Scientist: A methionine on one helix of our target, an ABM domain-containing protein from Thermoleophilia, sits in a hydrophobic patch ringed by mostly acidic residues. The binder is a 78-residue minibinder.

The target sequence: MFASVRRYRLRSGSIDDLLHLVDTDFAESVQEMDGFLEYQVLECGNGEIITITTFKDRRSAEESATMAADWVRDTLTRRFDLARLEGFVGEVAISRASEDVTVPARY

The starting binder: SPLPPAGQVKLAKARAKRLSYSEQIELLKSIPSLLVKMAIIKFVKDRAEAEGGEGAEEFLKALEEVKEEAREEAARRQ

A model of the two together, with the target as the first chain:
């Protein structure tokens, strides 16, 4: 189990509009990939966003970072100025979740 | 004005349902986006494993080769 963690800052554009595009296009597409486990987006304040993309294998987690970079370049328009601040891939060494946890989709 | 990736996935899934296994391989080779291609690969793989039929084993082997070629090409672009 491997996660790609990427941090961004939205310098201009609507954060709500951005998150809707991410949810209905990128997230909807990446979730269909083999080995996909989880996709979470954290809205951290001051336009800062963290994405966490989890796959069974490291190679797929690394590829998801490339796919995200390509998606940002090819899909986001001049309405958004989204700066990539950092990114890394790590093995999930500890994982605990409630059996009843449902991660809401954002529309 | 091209369709966004999720729209491309939906369209390609609909097309794949009407295609032979060999035609599905050609469809996949024509898709430039790794994101779109990998989503379609999962879809056609699951359908072939569930439905089987003549040529399904050969299709699954060819599908894995297309998948690996796409992943290697994407890695070379980094």
């Amino acid at each position: 189990m491997f996660a790609s963690v990427r941090r961004y800052r939205l310098r201009s554009g609507s954060i709500d509009d951005l998150l809707h595009l991410v949810d209905t296009d990128f997230a909807e597409s990446v979730q269909e990939m083999d080995g996909f486990l989880e996709y979470q987006v954290l809205e951290c304040g001051n336009g800062e966003i963290i994405t966490i993309t989890t796959f069974k294998d490291r190679r797929s987690a690394e590829e998801s970072a490339t796919m995200a970079a390509d998606w940002v370049r090819d899909t986001l328009t001049r309405r958004f100025d989204l700066a990539r601040l950092e990114g890394f891939v790590g093995e999930v060494a500890i994982s605990r979740a409630s059996e009843d946890v449902t991660v809401p989709a954002r529309y | 004005s091209p369709l966004p990736p999720a729209g491309q996935v939906k369209l390609a899934k609909a097309r794949a349902k009407r295609l032979s296994y060999s035609e599905q391989i050609e469809l996949l080779k024509s898709i430039p986006s790794l994101l779109v291609k990998m989503a379609i690969i999962k879809f056609v793989k699951d359908r072939a494993e569930a439905e089987g039929g003549e040529g399904a084993e050969e299709f699954l082997k060819a599908l894995e080769e297309v998948k690996e070629e796409a992943r290697e090409e994407a890695a070379r672009r980094q």

Colleague: All structures and binding effects here are computed, with none tested by experiment. Each candidate is built on and compared with the template, the best design so far.

Scientist: What happens with the binder mutations A6T and E72F?

Colleague: Ala6, in helix 1, rests against target Asp25 and makes backbone hydrogen bonds to it and Ser29. Glu72, in helix 4, grazes target Arg59. The candidate comes out far behind in the prediction, with no reliable pose. Branched threonine may crowd those bonds, though either mutation could be responsible.

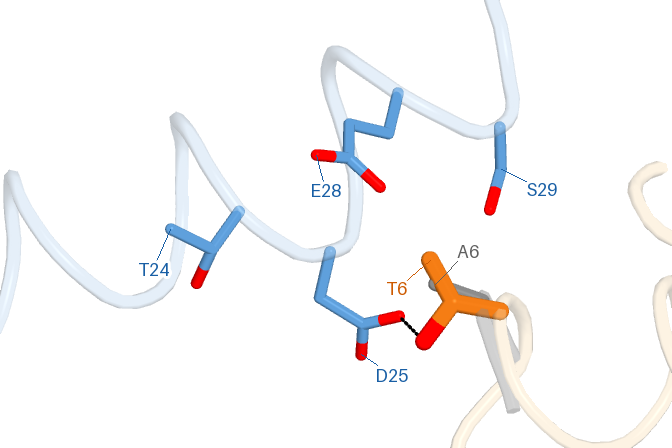
A6T, with the old side chain gray, the new one orange, and target Thr24, Asp25, Glu28 and Ser29 blue. Here and below, any dashes link polar atoms that lie close in one sampled model; the text goes by what most predictions agree on, which may be fewer bonds.

Scientist: And A6R alone, replacing that same alanine?

Colleague: It comes out behind. Arg6 forms a salt bridge with target Glu28 and a hydrogen bond to Thr24's backbone, but the original bonds disappear, as does binder Lys13's bridge to target Glu32. The long side chain probably unseats helix 1.

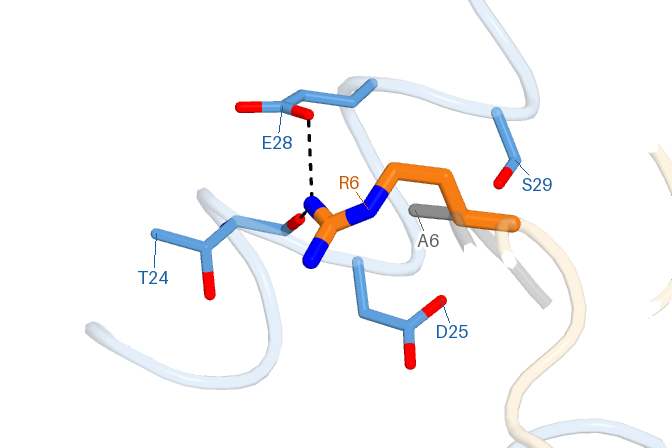
A6R beside target Thr24, Asp25, Glu28 and Ser29.

Scientist: What about P5E with E68F?

Colleague: Pro5, in helix 1, lies against target Asp25 and Trp71, while Glu68, in helix 4, pairs with target Arg59. The prediction puts this far behind, without a dependable complex. Glu5 may repel Asp25, and phenylalanine cannot keep the salt bridge.

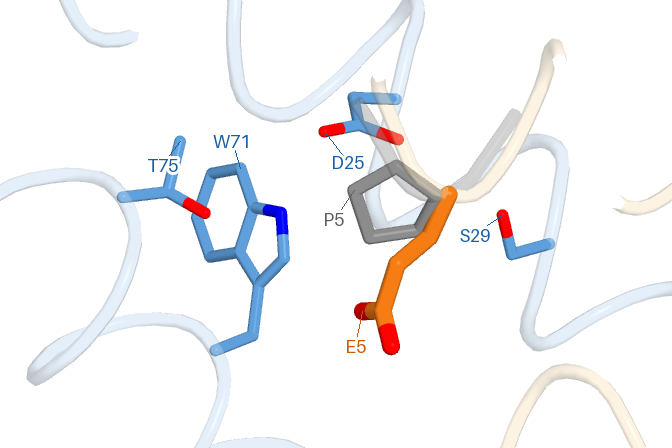
P5E near target Asp25, Ser29, Trp71 and Thr75.

Scientist: How do K67S and E68I fare?

Colleague: These helix 4 neighbors form salt bridges with target Asp34 and Arg59, respectively. The candidate falls far behind, and its placement is uncertain. Removing both charge pairs is the likely cost.

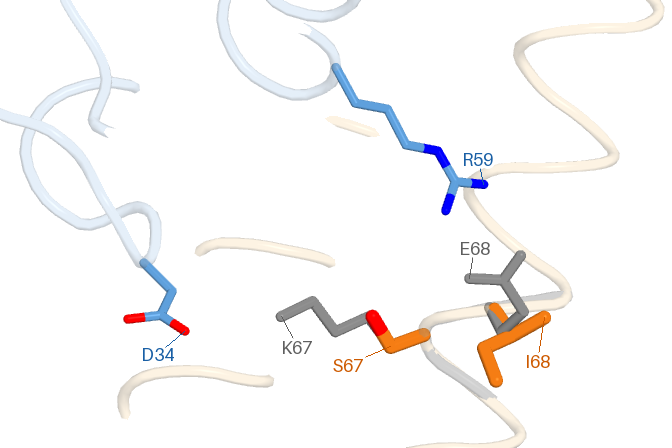
K67S and E68I laid onto the earlier pose, with target Asp34 and Arg59.

Scientist: And M38V with R71W?

Colleague: Met38, in helix 3, nestles against target Met33 and Met67, the methionine you mentioned. Arg71, in helix 4, bridges to target Asp57 and Glu63, hydrogen-bonds to Ser60 and leans on Arg59. This pair comes out far behind, with no trustworthy pose. Valine may be too short for the patch, and tryptophan lacks the charge those acids suit.

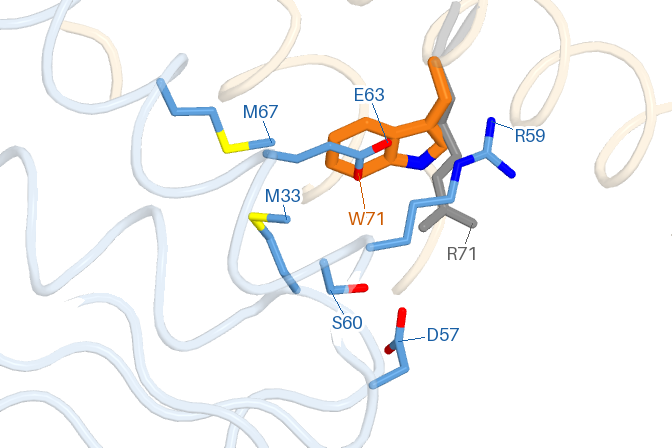
R71W laid onto the earlier pose, with target Met33, Asp57, Arg59, Ser60, Glu63 and Met67.

Scientist: What do M38F and E72I do?

Colleague: Met38 touches both target methionines, while Glu72 only brushes target Arg59. The candidate comes out ahead in the prediction and becomes the template. Phe38 keeps both contacts and Ile72 stays peripheral, while binder Arg77 gains contact with target Thr66, and binder Gln78 bonds to target Glu62's backbone. An aromatic ring plausibly fits well against flexible methionines, but its contribution is not isolated.

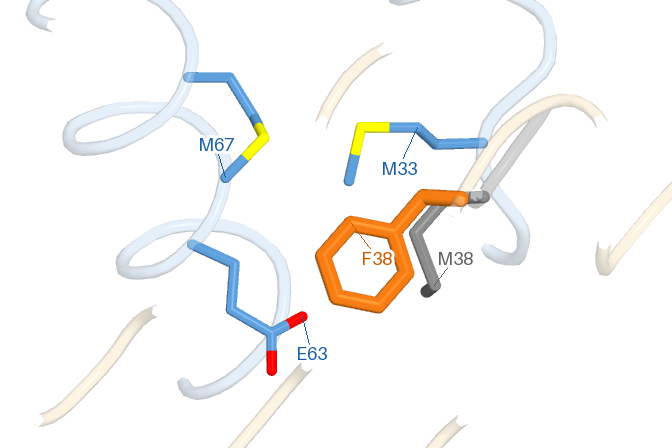
M38F with target Met33, Glu63 and Met67.

Scientist: What about A74P?

Colleague: Ala74, in helix 4, lightly touches target Glu63 and Thr66. Proline leaves the candidate far behind, with no settled pose. Lacking an amide hydrogen, it probably disrupts the helix.

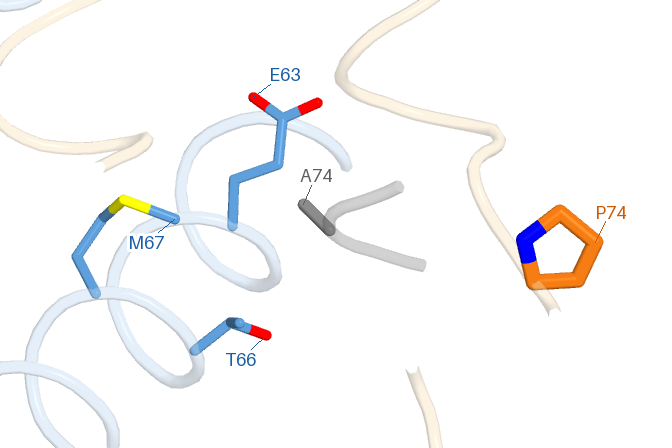
A74P laid onto the earlier pose, with target Glu63, Thr66 and Met67.

Scientist: How does A6R do on this template?

Colleague: Ala6 still bonds to target Asp25 and Ser29. This time arginine comes out far behind, and the complex is unreliable, again suggesting little room there.

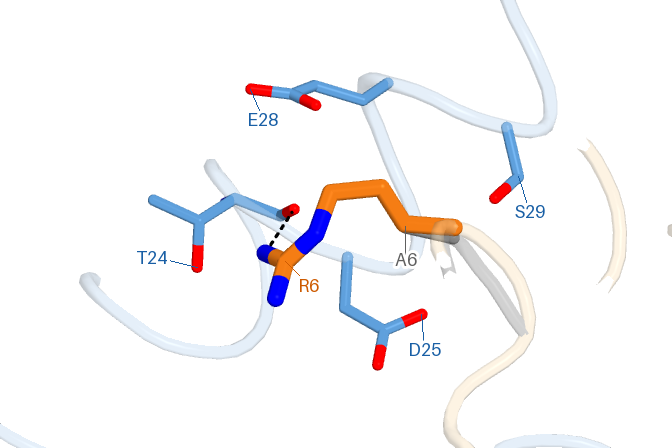
A6R with target Thr24, Asp25, Glu28 and Ser29.

Scientist: And A6N, K13N and L34V together?

Colleague: Besides Ala6's bonds, these involve helix 1's Lys13, paired with target Glu32, and helix 3's Leu34, against target Met67. The prediction places the candidate far behind and gives no firm pose. Crowding, a lost charge pair and a shorter hydrophobic reach could each contribute.

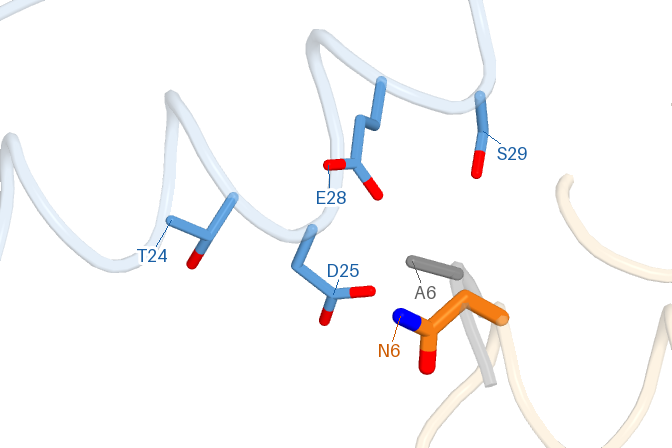
A6N near target Thr24, Asp25, Glu28 and Ser29.

Scientist: What happens with L34F and E68A?

Colleague: Leu34 covers target Met67, and Glu68 pairs with target Arg59. This lands far behind, with no credible placement. Alanine cannot form the bridge, and the ring may be too bulky at position 34.

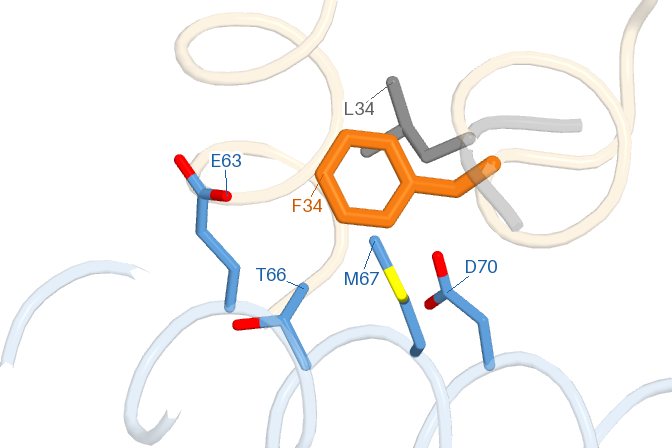
L34F beside target Glu63, Thr66, Met67 and Asp70.

Scientist: How about R71P with R77Q?

Colleague: Arg71 holds its network around target Asp57 and Glu63. Farther along helix 4, Arg77 touches target Thr66 and pairs with Asp70. The candidate comes out far behind, its pose unresolved. Both positive charges go, and proline probably distorts the helix too.

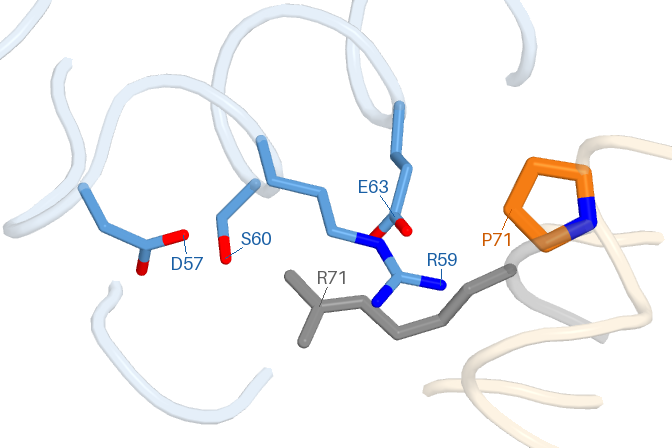
R71P with target Asp57, Arg59, Ser60 and Glu63.

Scientist: And A74V?

Colleague: Ala74 scarcely reaches target Glu63 and Thr66. Valine comes out behind in the prediction. It presses against both, but binder Arg77 loses its contact with Thr66. The added bulk may displace a useful neighbor, and valine suits helices less than alanine does.

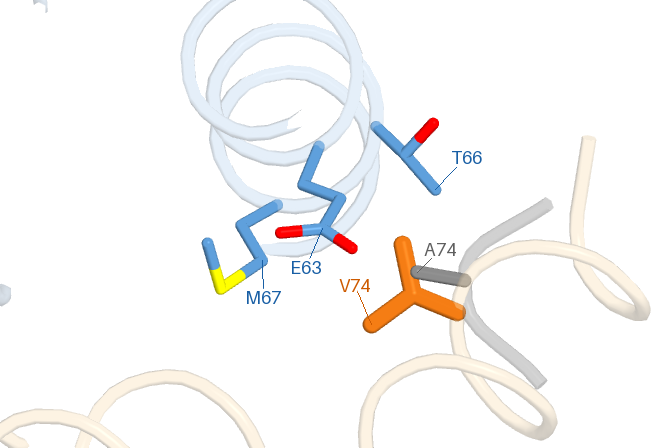
A74V near target Glu63, Thr66 and Met67.

Scientist: What do P5T, K45R and A75E give?

Colleague: Pro5 sits against target Asp25 and Trp71, Lys45 in helix 3 pairs with target Asp34, and Ala75 in helix 4 has no steady contact. This candidate comes out far ahead and is the new template. Thr5 makes a backbone hydrogen bond to Asp25, Arg45 keeps the bridge, and Glu75 adds one to target Arg59. Binder Leu35 also reaches target Met33. The backbone amide hydrogen that proline lacks and the added charge pair are plausible reasons, though the credit cannot be divided.

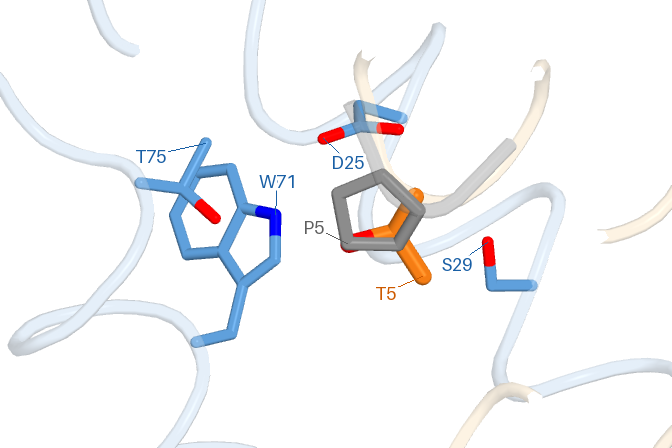
P5T beside target Asp25, Ser29, Trp71 and Thr75.

Scientist: What about P4T, A6R and A50E?

Colleague: Pro4, in a loop, skims target Asp25. Ala6 has its usual bonds and also touches target Glu28, while Ala50, in helix 3, has no lasting contact. The result is far behind in the prediction. Thr4 and Glu50 add no contacts. Arg6 trades the backbone bonds for a bridge to Glu28, and binder Lys13 again loses target Glu32. That echoes A6R alone, making arginine the main suspect.

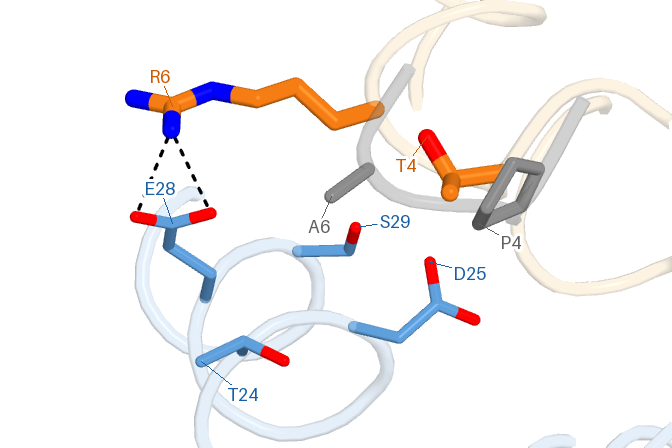
A6R and P4T with target Thr24, Asp25, Glu28 and Ser29.

Scientist: And K13R, F38I and K42R?

Colleague: Lys13 pairs with target Glu32, Phe38 covers both target methionines, and Lys42, in helix 3, lies against target Asp34. The candidate trails far behind, without a convincing pose. Since both charges are preserved, I suspect the loss of the ring, although the bulkier arginines could matter.

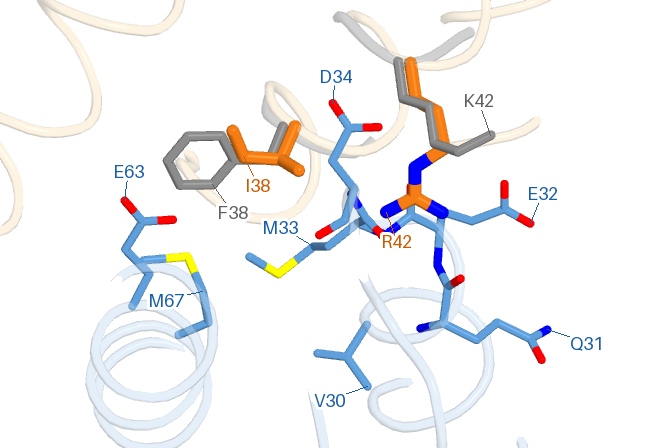
F38I and K42R laid onto the earlier pose, with target Val30, Gln31, Glu32, Met33, Asp34, Glu63 and Met67.

Scientist: What does V44L do?

Colleague: Val44, in helix 3, makes no steady contact with the target. Leucine comes out ahead, so this becomes the template. It makes no steady contact either, and binder Leu35 loses target Val30, so the contacts do not explain the gain. Leucine may stabilize the binder's own helix or core.

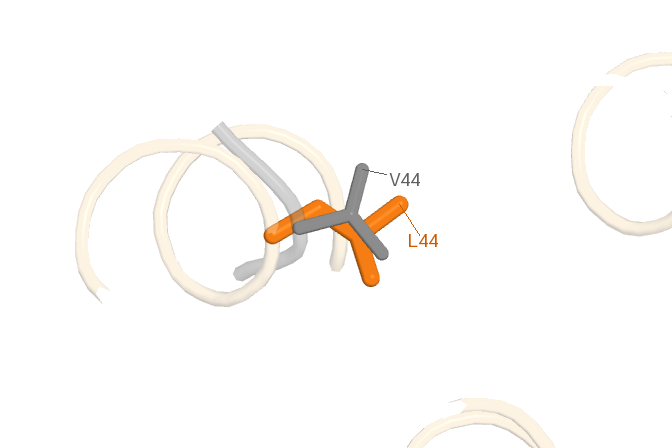
V44L, with no target residue close enough to be drawn.

Scientist: How do A6N, R71Y and E75A fare?

Colleague: Ala6 bonds to target Asp25 and Ser29, Arg71 bridges to target Asp57 and Glu63, and Glu75 pairs with target Arg59. The candidate comes out behind, and its pose shifts. Asn6 hydrogen-bonds to target Glu28, Tyr71 lies against target Arg59, Glu63 and Thr66, and Ala75 just brushes Thr66. Binder Leu35 leaves both target methionines. The new contacts apparently cannot repay the lost bridges and hydrophobic cover.

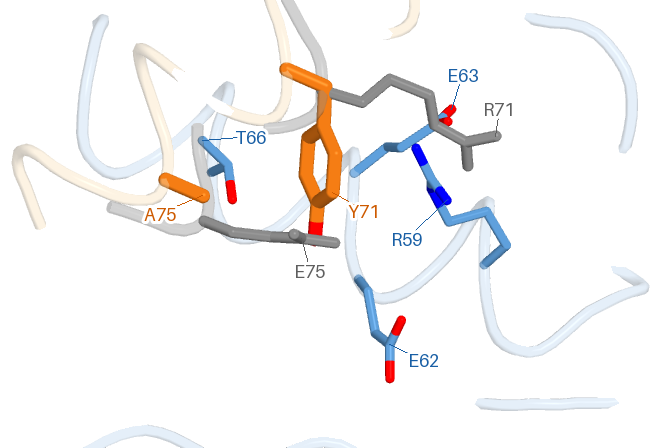
R71Y and E75A, with the old binder laid onto the new pose, near target Arg59, Glu62, Glu63 and Thr66.

Scientist: Which design is best overall?

Colleague: The one carrying P5T, M38F, V44L, K45R, E72I and A75E. It comes out far ahead of the start, with a confidently predicted interface.

Its sequence: SPLPTAGQVKLAKARAKRLSYSEQIELLKSIPSLLVKFAIIKFLRDRAEAEGGEGAEEFLKALEEVKEEARIEAERRQ

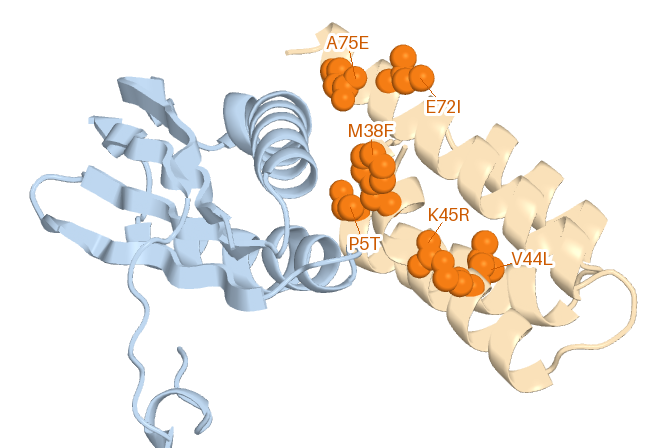
The final complex, with the target pale blue, the binder pale orange, and side chains that differ from the start as orange spheres.

Scientist: So what does this target want from a binder?

Colleague: The predictions favor a hydrophobic center, with binder Leu34, Leu35 and an aromatic Phe38 covering the target's Phe26, Met33 and Met67 between them. In helix 1, they favor Thr5 and a small Ala6 offering their backbone to target Asp25, with Ala6 also bonding to Ser29.

Around that, they favor complementary charges: binder Lys13 for target Glu32, Arg45 and Lys67 for target Asp34, Arg71 for target Asp57 and Glu63, Arg77 for target Asp70, and Glu68 and Glu75 for target Arg59. Away from the interface, they prefer leucine to valine at binder position 44.

They argue against larger residues at binder position 6, proline in helix 4, valine at 74, valine or isoleucine at 38, and swapping salt bridges for neutral side chains. Many of these preferences rest on mutations made together, so they are less certain for any single position.